# Reading a Two-Helix Interface on a DUF4387 Protein

The target is a DUF4387 domain-containing protein from Pseudomonadota. Its site is mostly strand, with a short helical stretch at Asp63 and Leu64. Apolar Phe9, Phe26, Phe59, Val61, Leu64 and Val66 lie among basic Lys10, Arg12, Lys14 and Lys68 and acidic Asp24, Glu57 and Asp63.

Target: MANLRDKVFKIRSKNAGPFTVTVDIFCRNQTNLKRILGLLDGDILSRLYNVEKDNFEIFEVPDLNVMKISFPRTHIQGSRLDRDMHGAQFAELLNEMELPDNF

The binder is an 89-residue minibinder that meets this site with helices 2 and 4.

Starting binder: MSKKEIAFEEFKSKASKYVKENGIDADDEDDFNEALIYVLDEMFYDIKYSGSEEIKEAIESLSDKEIYKIGFKAAKEIKKYYKKLKKKR

Predicted complex (target, then binder):
């Protein structure tokens, strides 16, 4: 059984200002990108990040083999409830995702 | 130049500078793609602090989605340029 981190080049997340998080999934090629785009639909992302499905923006960036995901942050950067000031924990949730056996 | 063209040229300029200054190897496609995304995200954060009023005004008039799409288009052009340099060897 594999985790998502094992099937892509890298997953990074960061704050895009005080109210927005971005997550970038760097895939190895266009086939890999298309499989990841099919895996990570809005329902899965909504449950993973606890964000309404319609609040995600998903960019397919084939020239860079990247899936870019943008969504609102529930805490502003630097608040007492925000222990991850760099936003890195969002990528870790995806990195640890277990893949279906036939992926 | 249109506002979209101004943003496009700013991204290309910043990305080209970043690649040169950091010695990013264009033959390492994975690292190159990551570098281009980094520059795009930095440009997005720098919207209020960009170098000229013309650039700031152009970028502020565009939505976040438009800025990302312009950056993705510029990244494609940069990759095409580096592929051409490689073929001339």
């Amino acid at each position: 059984m594999a985790n998502l981190r094992d099937k892509v080049f890298k997953i990074r997340s960061k704050n895009a200002g005080p109210f927005t998080v971005t997550v970038d999934i760097f895939c190895r090629n266009q086939t890999n990108l298309k499989r990841i785009l099919g895996l990570l639909d809005g329902d899965i992302l909504s449950r993973l990040y606890n964000v309404e499905k319609d609040n995600f923006e998903i960019f397919e960036v084939p020239d860079l083999n990247v899936m870019k995901i943008s969504f609102p942050r529930t805490h502003i950067q630097g608040s007492r409830l925000d222990r991850d000031m760099h936003g890195a924990q969002f990528a870790e949730l995806l990195n640890e995702m277990e893949l279906p056996d036939n992926f | 130049m249109s506002k979209k063209e101004i943003a496009f040229e700013e991204f290309k300029s910043k990305a080209s500078k970043y690649v040169k200054e950091n010695g990013i190897d264009a033959d390492d496609e994975d690292d190159f793609n990551e570098a281009l995304i980094y520059v795009l995200d930095e440009m997005f954060y720098d919207i209020k602090y960009s170098g000229s009023e013309e650039i700031k005004e152009a970028i502020e008039s565009l939505s976040d989605k438009e800025i990302y799409k312009i950056g993705f288009k510029a990244a494609k052009e940069i990759k095409k340029y580096y592929k051409k340099l490689k073929k001339k060897r």

No structure or effect described here has been tested at the bench; all are model predictions. Each candidate is compared with the incumbent, the best design so far, and replaces it only if predicted to bind better.

## 1. L36A + Y38T

What is the expected binding outcome of L36A + Y38T? Both positions are on helix 2. Leu36 only grazes target Leu64, and Tyr38 has no steady contact. Binding is probably much diminished. Ala36 still grazes Leu64, and Thr38 gains a hydrogen bond to target Arg12, but on helix 4 Lys65 loses its salt bridge with target Glu57. Alanine's smaller apolar surface may contribute, though the pair cannot be separated.

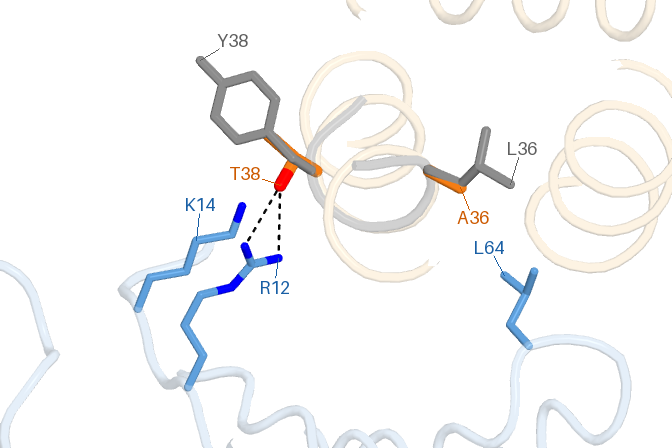
L36A + Y38T near target Arg12, Lys14 and Leu64 (blue), with old side chains in gray and new ones in orange. In every panel, a dashed line is a polar contact in that particular model; only those that persist from model to model count as bonds in the text.

## 2. Y68L + G71L + F72A

Is predicted binding lower or higher after Y68L + G71L + F72A? On helix 4, Tyr68 packs against target Phe59 and Lys68, Phe72 covers target Phe59, Val61 and Lys68, and Gly71 touches nothing steadily. Lower, by a wide margin. Leu68 keeps only Phe59, Leu71 reaches target Leu64, and Ala72 meets target Asp63 instead of its old partners. Losing two large aromatic side chains probably leaves this patch poorly covered.

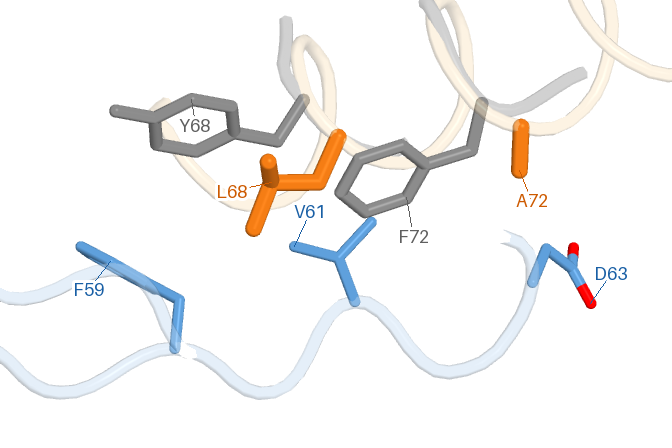
Y68L + F72A near target Phe59, Val61 and Asp63, with the old binder laid onto the new pose.

## 3. D31L + G51A + D64E

True or false: D31L + G51A + D64E strengthens predicted binding to the target. Asp31 (helix 2) brushes target Phe9, while Gly51 (a loop) and Asp64 (helix 4) make no steady contact. False; binding is predicted to be far weaker. Leu31 still only brushes Phe9 and Ala51 touches nothing. Glu64 now packs against target Phe59, while Tyr68 and Phe72 lose that residue. The longer glutamate may be displacing better aromatic contacts.

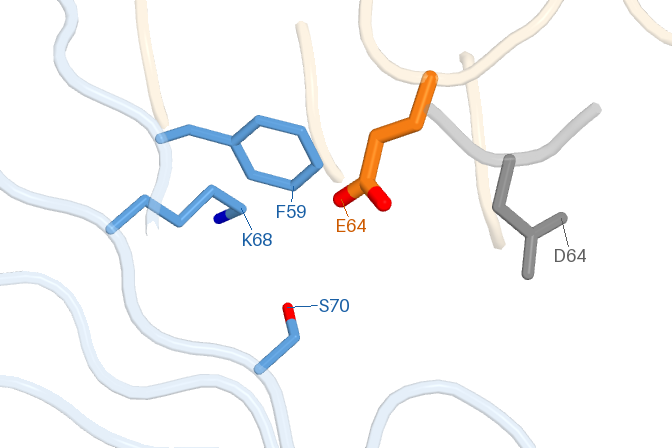
D64E near target Phe59, Lys68 and Ser70.

## 4. Y68L + F72A

Does Y68L + F72A strengthen the predicted binding? The incumbent's Tyr68 packs on target Phe59 and Lys68, and its Phe72 on target Phe59, Val61 and Lys68. No, binding is predicted to get much weaker. Leu68 retains Phe59, but Ala72 merely grazes Val61. Binder Lys76 gains a salt bridge with target Asp63, while Lys79 loses its contacts with Asp63 and Leu64. The likely reason is again lost aromatic bulk, here without any change at Gly71.

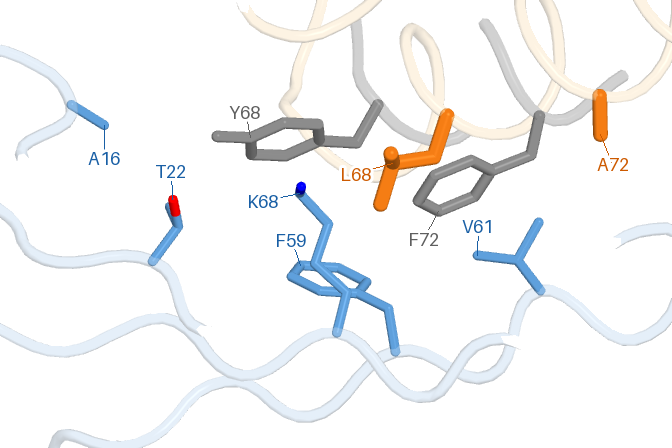
Y68L + F72A near target Ala16, Thr22, Phe59, Val61 and Lys68.

## 5. E34Y + D41E + Y68I

Does E34Y + D41E + Y68I favour predicted binding or disfavour it? On helix 2, Glu34 packs on target Lys10 and Phe26 and forms salt bridges with Lys10 and Arg12; Asp41 pairs with target Lys14 and Lys68, though it sits near Asp24. On helix 4, Tyr68 packs on target Phe59 and Lys68. It disfavours it strongly. The model settles on no reliable arrangement, so there are no new contacts to interpret, and the three substitutions cannot be told apart.

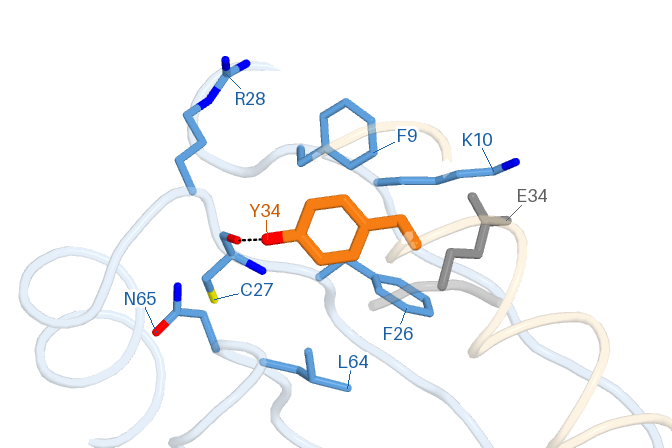
E34Y near target Phe9, Lys10, Phe26, Cys27, Arg28, Leu64 and Asn65.

## 6. D30E + D31L + I37M

How does the D30E + D31L + I37M variant bind the target compared with the incumbent? All three positions are on helix 2: Asp30 packs on target Phe9, Asp31 brushes it, and Ile37 packs on target Phe26, Leu64 and Val66. It is predicted to bind more tightly, and becomes the incumbent. Glu30 keeps Phe9 and adds a salt bridge with target Arg28. Leu31 now packs on Phe9, and Met37 reaches Asp24, Phe26, Val61, Val66 and Lys68. Better charge pairing and apolar contact plausibly help, in unknown shares.

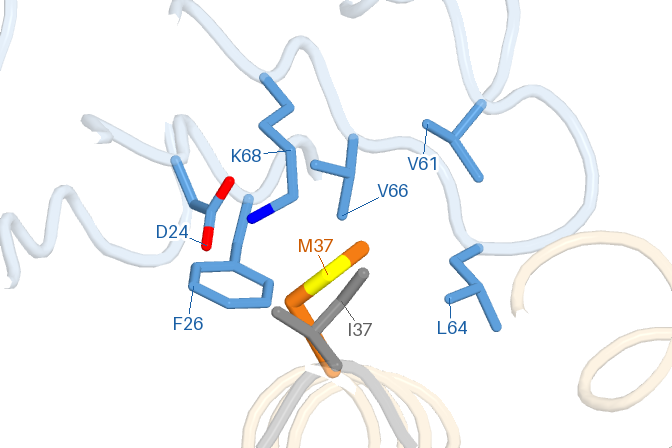
I37M near target Asp24, Phe26, Val61, Leu64, Val66 and Lys68.

## 7. L31D + F72A

What is the expected binding outcome of L31D + F72A? Leu31 now packs on target Phe9, and Phe72 on target Phe59, Val61 and Lys68. Binding is probably much diminished. Asp31 only brushes Phe9, and Ala72 only grazes Val61 and Asp63. Both substitutions shrink apolar contact, which likely costs binding, but their shares are unknown.

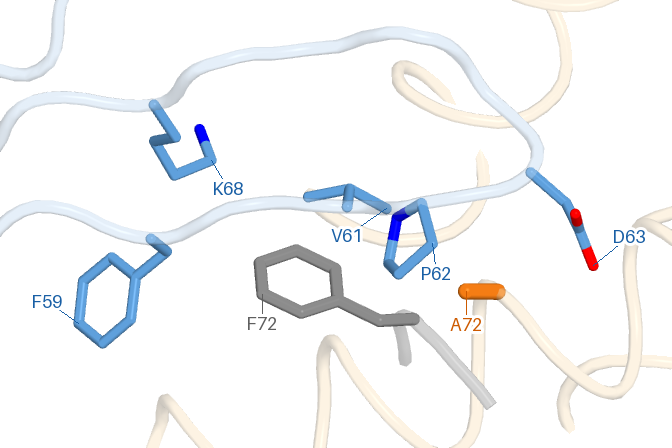
F72A near target Phe59, Val61, Pro62, Asp63 and Lys68.

## 8. Y38T + G71L

Is predicted binding higher or lower after Y38T + G71L? Tyr38 grazes target Arg12 and Lys14; Gly71 has no steady contact. Higher, so this candidate becomes the incumbent. Thr38 forms a hydrogen bond to Arg12, although binder Glu42 loses its salt bridge with Lys14. Threonine's small polar side chain may suit this basic spot. Leu71 still makes no steady contact, so the contacts do not show what it contributes.

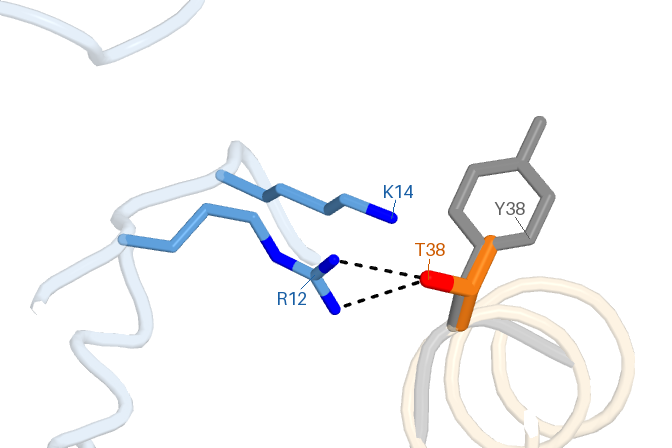
Y38T near target Arg12 and Lys14.

## 9. L40H + D64E + F72A

True or false: L40H + D64E + F72A strengthens predicted binding. Leu40 and Asp64 have no steady contact with the target, while Phe72 packs on target Phe59, Val61 and Lys68. False; binding is predicted to be far weaker. His40 grazes Lys68, Glu64 packs on Phe59, and Ala72 touches Asp63. Alanine is probably too small to replace phenylalanine's contacts, though the other substitutions may also matter.

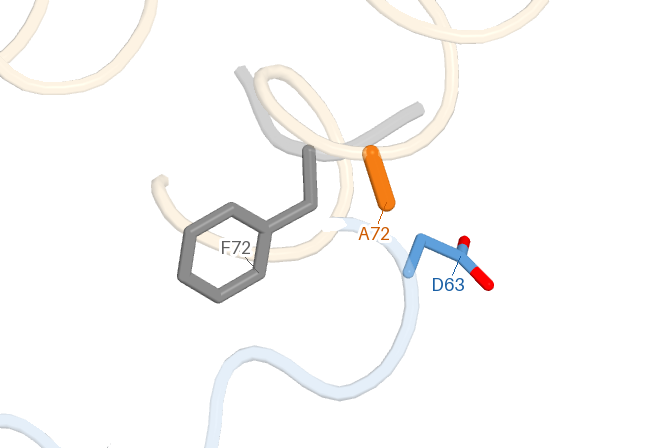
F72A near target Asp63, with the old binder laid onto the new pose.

## 10. E29N + E34Y + Y45H

Does E29N + E34Y + Y45H strengthen predicted binding? All are on helix 2. Glu29 grazes target Asn65, Glu34 packs on target Lys10 and Phe26 with salt bridges to Lys10 and Arg12, and Tyr45 grazes target Ala16 and Gly17. No, binding is predicted to get much weaker. Tyr34 actually touches more, packing on Phe9, Lys10, Arg12 and Phe26 and hydrogen bonding to Arg12; Asn29 changes little and His45 loses contact. The contacts do not explain the size of the loss, though tyrosine's bulk may fit poorly.

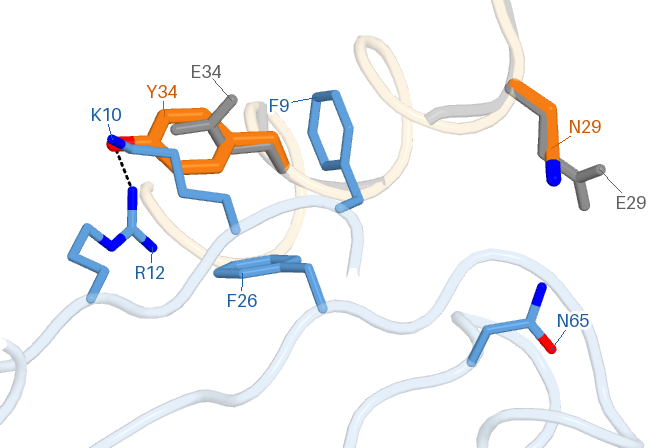
E29N + E34Y near target Phe9, Lys10, Arg12, Phe26 and Asn65.

## 11. E34V + Y45L + Y49A

Does E34V + Y45L + Y49A favour predicted binding or disfavour it? Glu34 makes the packing and salt bridges just described, Tyr45 grazes target Ala16 and Gly17, and Tyr49 packs on target Gly17 and Pro18. Neither, it seems; the incumbent stays. Val34 gives up the salt bridges but packs on Phe9, Lys10 and Phe26. Leu45 packs on Ala16, and Ala49 touches nothing steadily. Valine's apolar contact may offset the lost charge pairing.

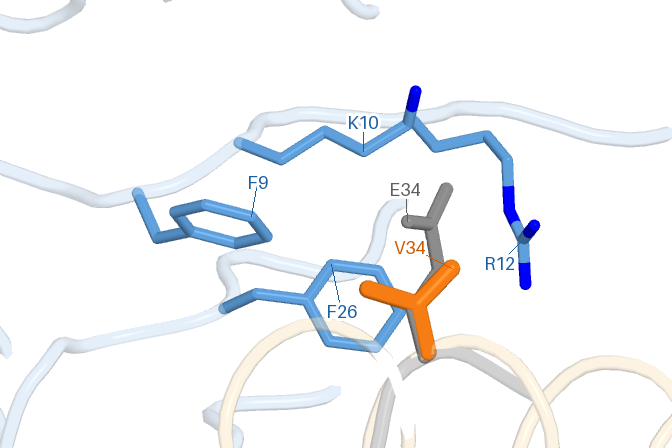
E34V near target Phe9, Lys10, Arg12 and Phe26.

## 12. E30L + F72E

How does the E30L + F72E variant bind compared with the incumbent? Glu30 packs on target Phe9 and pairs with Arg28; Phe72 packs on target Phe59, Val61 and Lys68. It is predicted to bind much more weakly. Leu30 packs on Phe9 and Arg28 without the salt bridge. Glu72 touches Val61 and Asp63 and hydrogen bonds to the backbone of Asp63, yet its negative charge sits close to that acidic residue, a likely penalty.

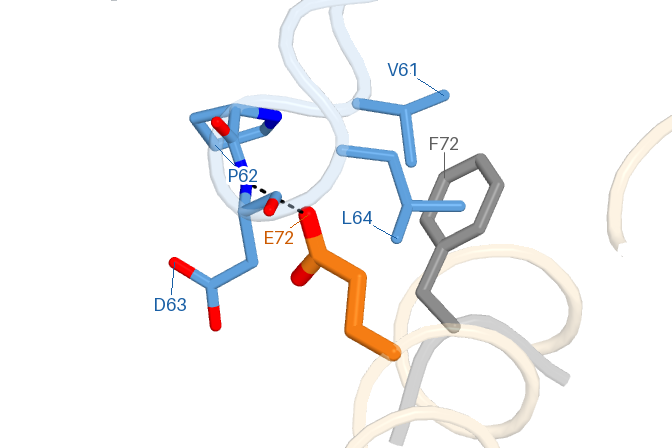
F72E near target Val61, Pro62, Asp63 and Leu64, with the old binder laid onto the new pose.

## 13. L36A + L40H + R89Q

What is the expected binding outcome of L36A + L40H + R89Q? Leu36 now packs on target Leu64, while Leu40 and the loop residue Arg89 have no steady contact. Binding is probably much diminished. Ala36 just grazes Leu64, and the other two new residues touch nothing. Binder Tyr49 also loses target Gly17 and Pro18. Reduced apolar surface at position 36 may contribute.

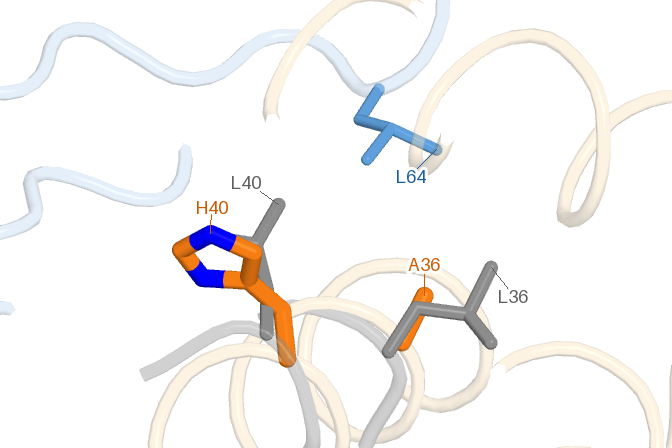
L36A + L40H near target Leu64.

## 14. L36I + F72Y + K76P

Is predicted binding lower or higher after L36I + F72Y + K76P? Leu36 packs on target Leu64, Phe72 on target Phe59, Val61 and Lys68, and Lys76 on target Asp63. Lower, by a wide margin. Yet all three new residues keep the same packing partners, so the contacts do not explain the loss. Proline tends to disrupt helices, and position 76 lies in helix 4, which is one possible cause.

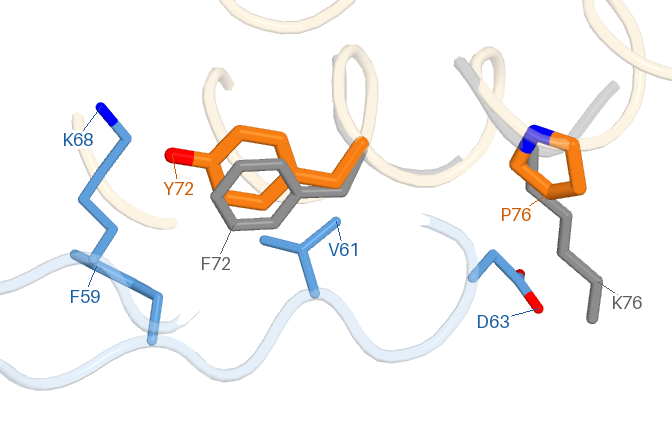
F72Y + K76P near target Phe59, Val61, Asp63 and Lys68.

## 15. E30V + E34W + F72I

True or false: E30V + E34W + F72I strengthens predicted binding. Glu30 packs on target Phe9 and pairs with Arg28, Glu34 pairs with target Lys10 and Arg12, and Phe72 packs on target Phe59, Val61 and Lys68. False; binding is predicted to be far weaker. Val30 keeps only Phe9, Trp34 packs on Lys10, Arg12 and Phe26 without salt bridges, and Ile72 keeps only Val61. Isoleucine's lack of an aromatic ring may explain part of this.

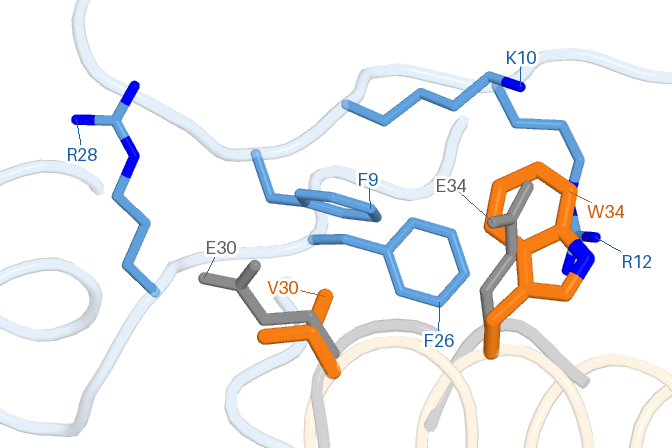
E30V + E34W near target Phe9, Lys10, Arg12, Phe26 and Arg28.

## 16. D64E + F72A

Does D64E + F72A strengthen predicted binding? Asp64 has no steady contact, and Phe72 packs on target Phe59, Val61 and Lys68. No, binding is predicted to get much weaker. Glu64 packs on Phe59 but lies close to like-charged Glu57, while Ala72 only grazes Asp63. Lost bulk at position 72 is a likely contributor.

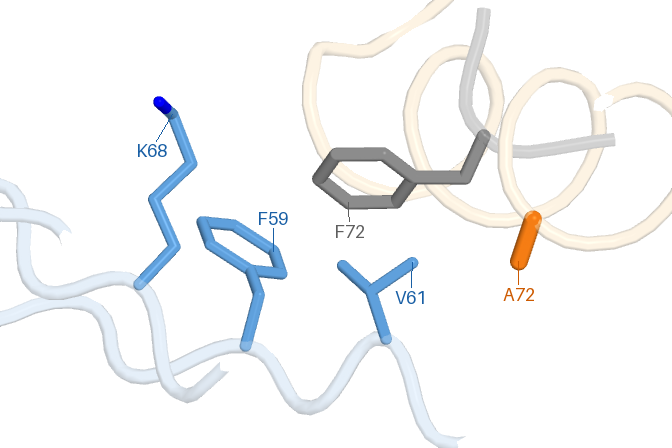
F72A near target Phe59, Val61 and Lys68.

## 17. L36H + Y45A + K76E

Does L36H + Y45A + K76E favour predicted binding or disfavour it? Leu36 packs on target Leu64, Tyr45 grazes target Ala16 and Gly17, and Lys76 packs on target Asp63. It disfavours it strongly. The model finds no dependable pose, so no new contacts can be read. Glu76 would place a negative charge where lysine had faced an acidic residue, which may hurt.

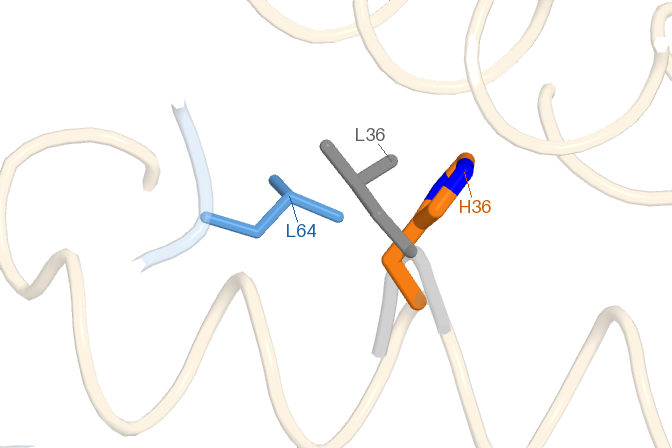
L36H near target Leu64.

## The best design

The best design overall is the incumbent from candidate 8, carrying D30E, D31L, I37M, Y38T and G71L. It is predicted to bind far better than the starting binder.

Final binder: MSKKEIAFEEFKSKASKYVKENGIDADDEELFNEALMTVLDEMFYDIKYSGSEEIKEAIESLSDKEIYKILFKAAKEIKKYYKKLKKKR

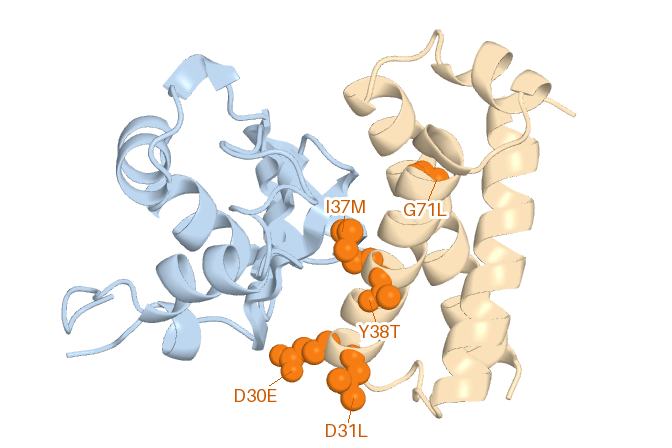
The whole final complex, with the target in pale blue, the binder in pale orange and the side chains that differ from the start as orange spheres.

## What this target wants from a binder

The predictions favor an aromatic anchor on helix 4. Phe72 covers target Phe59, Val61 and Lys68, and every candidate replacing it with alanine, glutamate, isoleucine or tyrosine fares far worse, though always alongside other substitutions. Tyr68 beside it looks similarly valuable, with the same doubt. Lys76, facing target Asp63, is best left alone: proline and glutamate appear only in losing combinations.

On helix 2, leucine at 36 suits target Leu64, and alanine, histidine and isoleucine all appear in losing sets. Glutamate at 30, leucine at 31 and methionine at 37 arrive together in an improvement, serving Arg28, Phe9 and the apolar strand residues. Threonine at 38 suits Arg12, though it does not rescue L36A. Position 34 accepts glutamate, and apparently valine, but tyrosine and tryptophan occur only in losing candidates.

What to avoid, on these predictions, is shrinking the aromatic patch, adding negative charge near Asp63 or Glu57, and judging a substitution by its contacts alone. D64E gains contact with Phe59 in three candidates, and all three are predicted to bind far worse.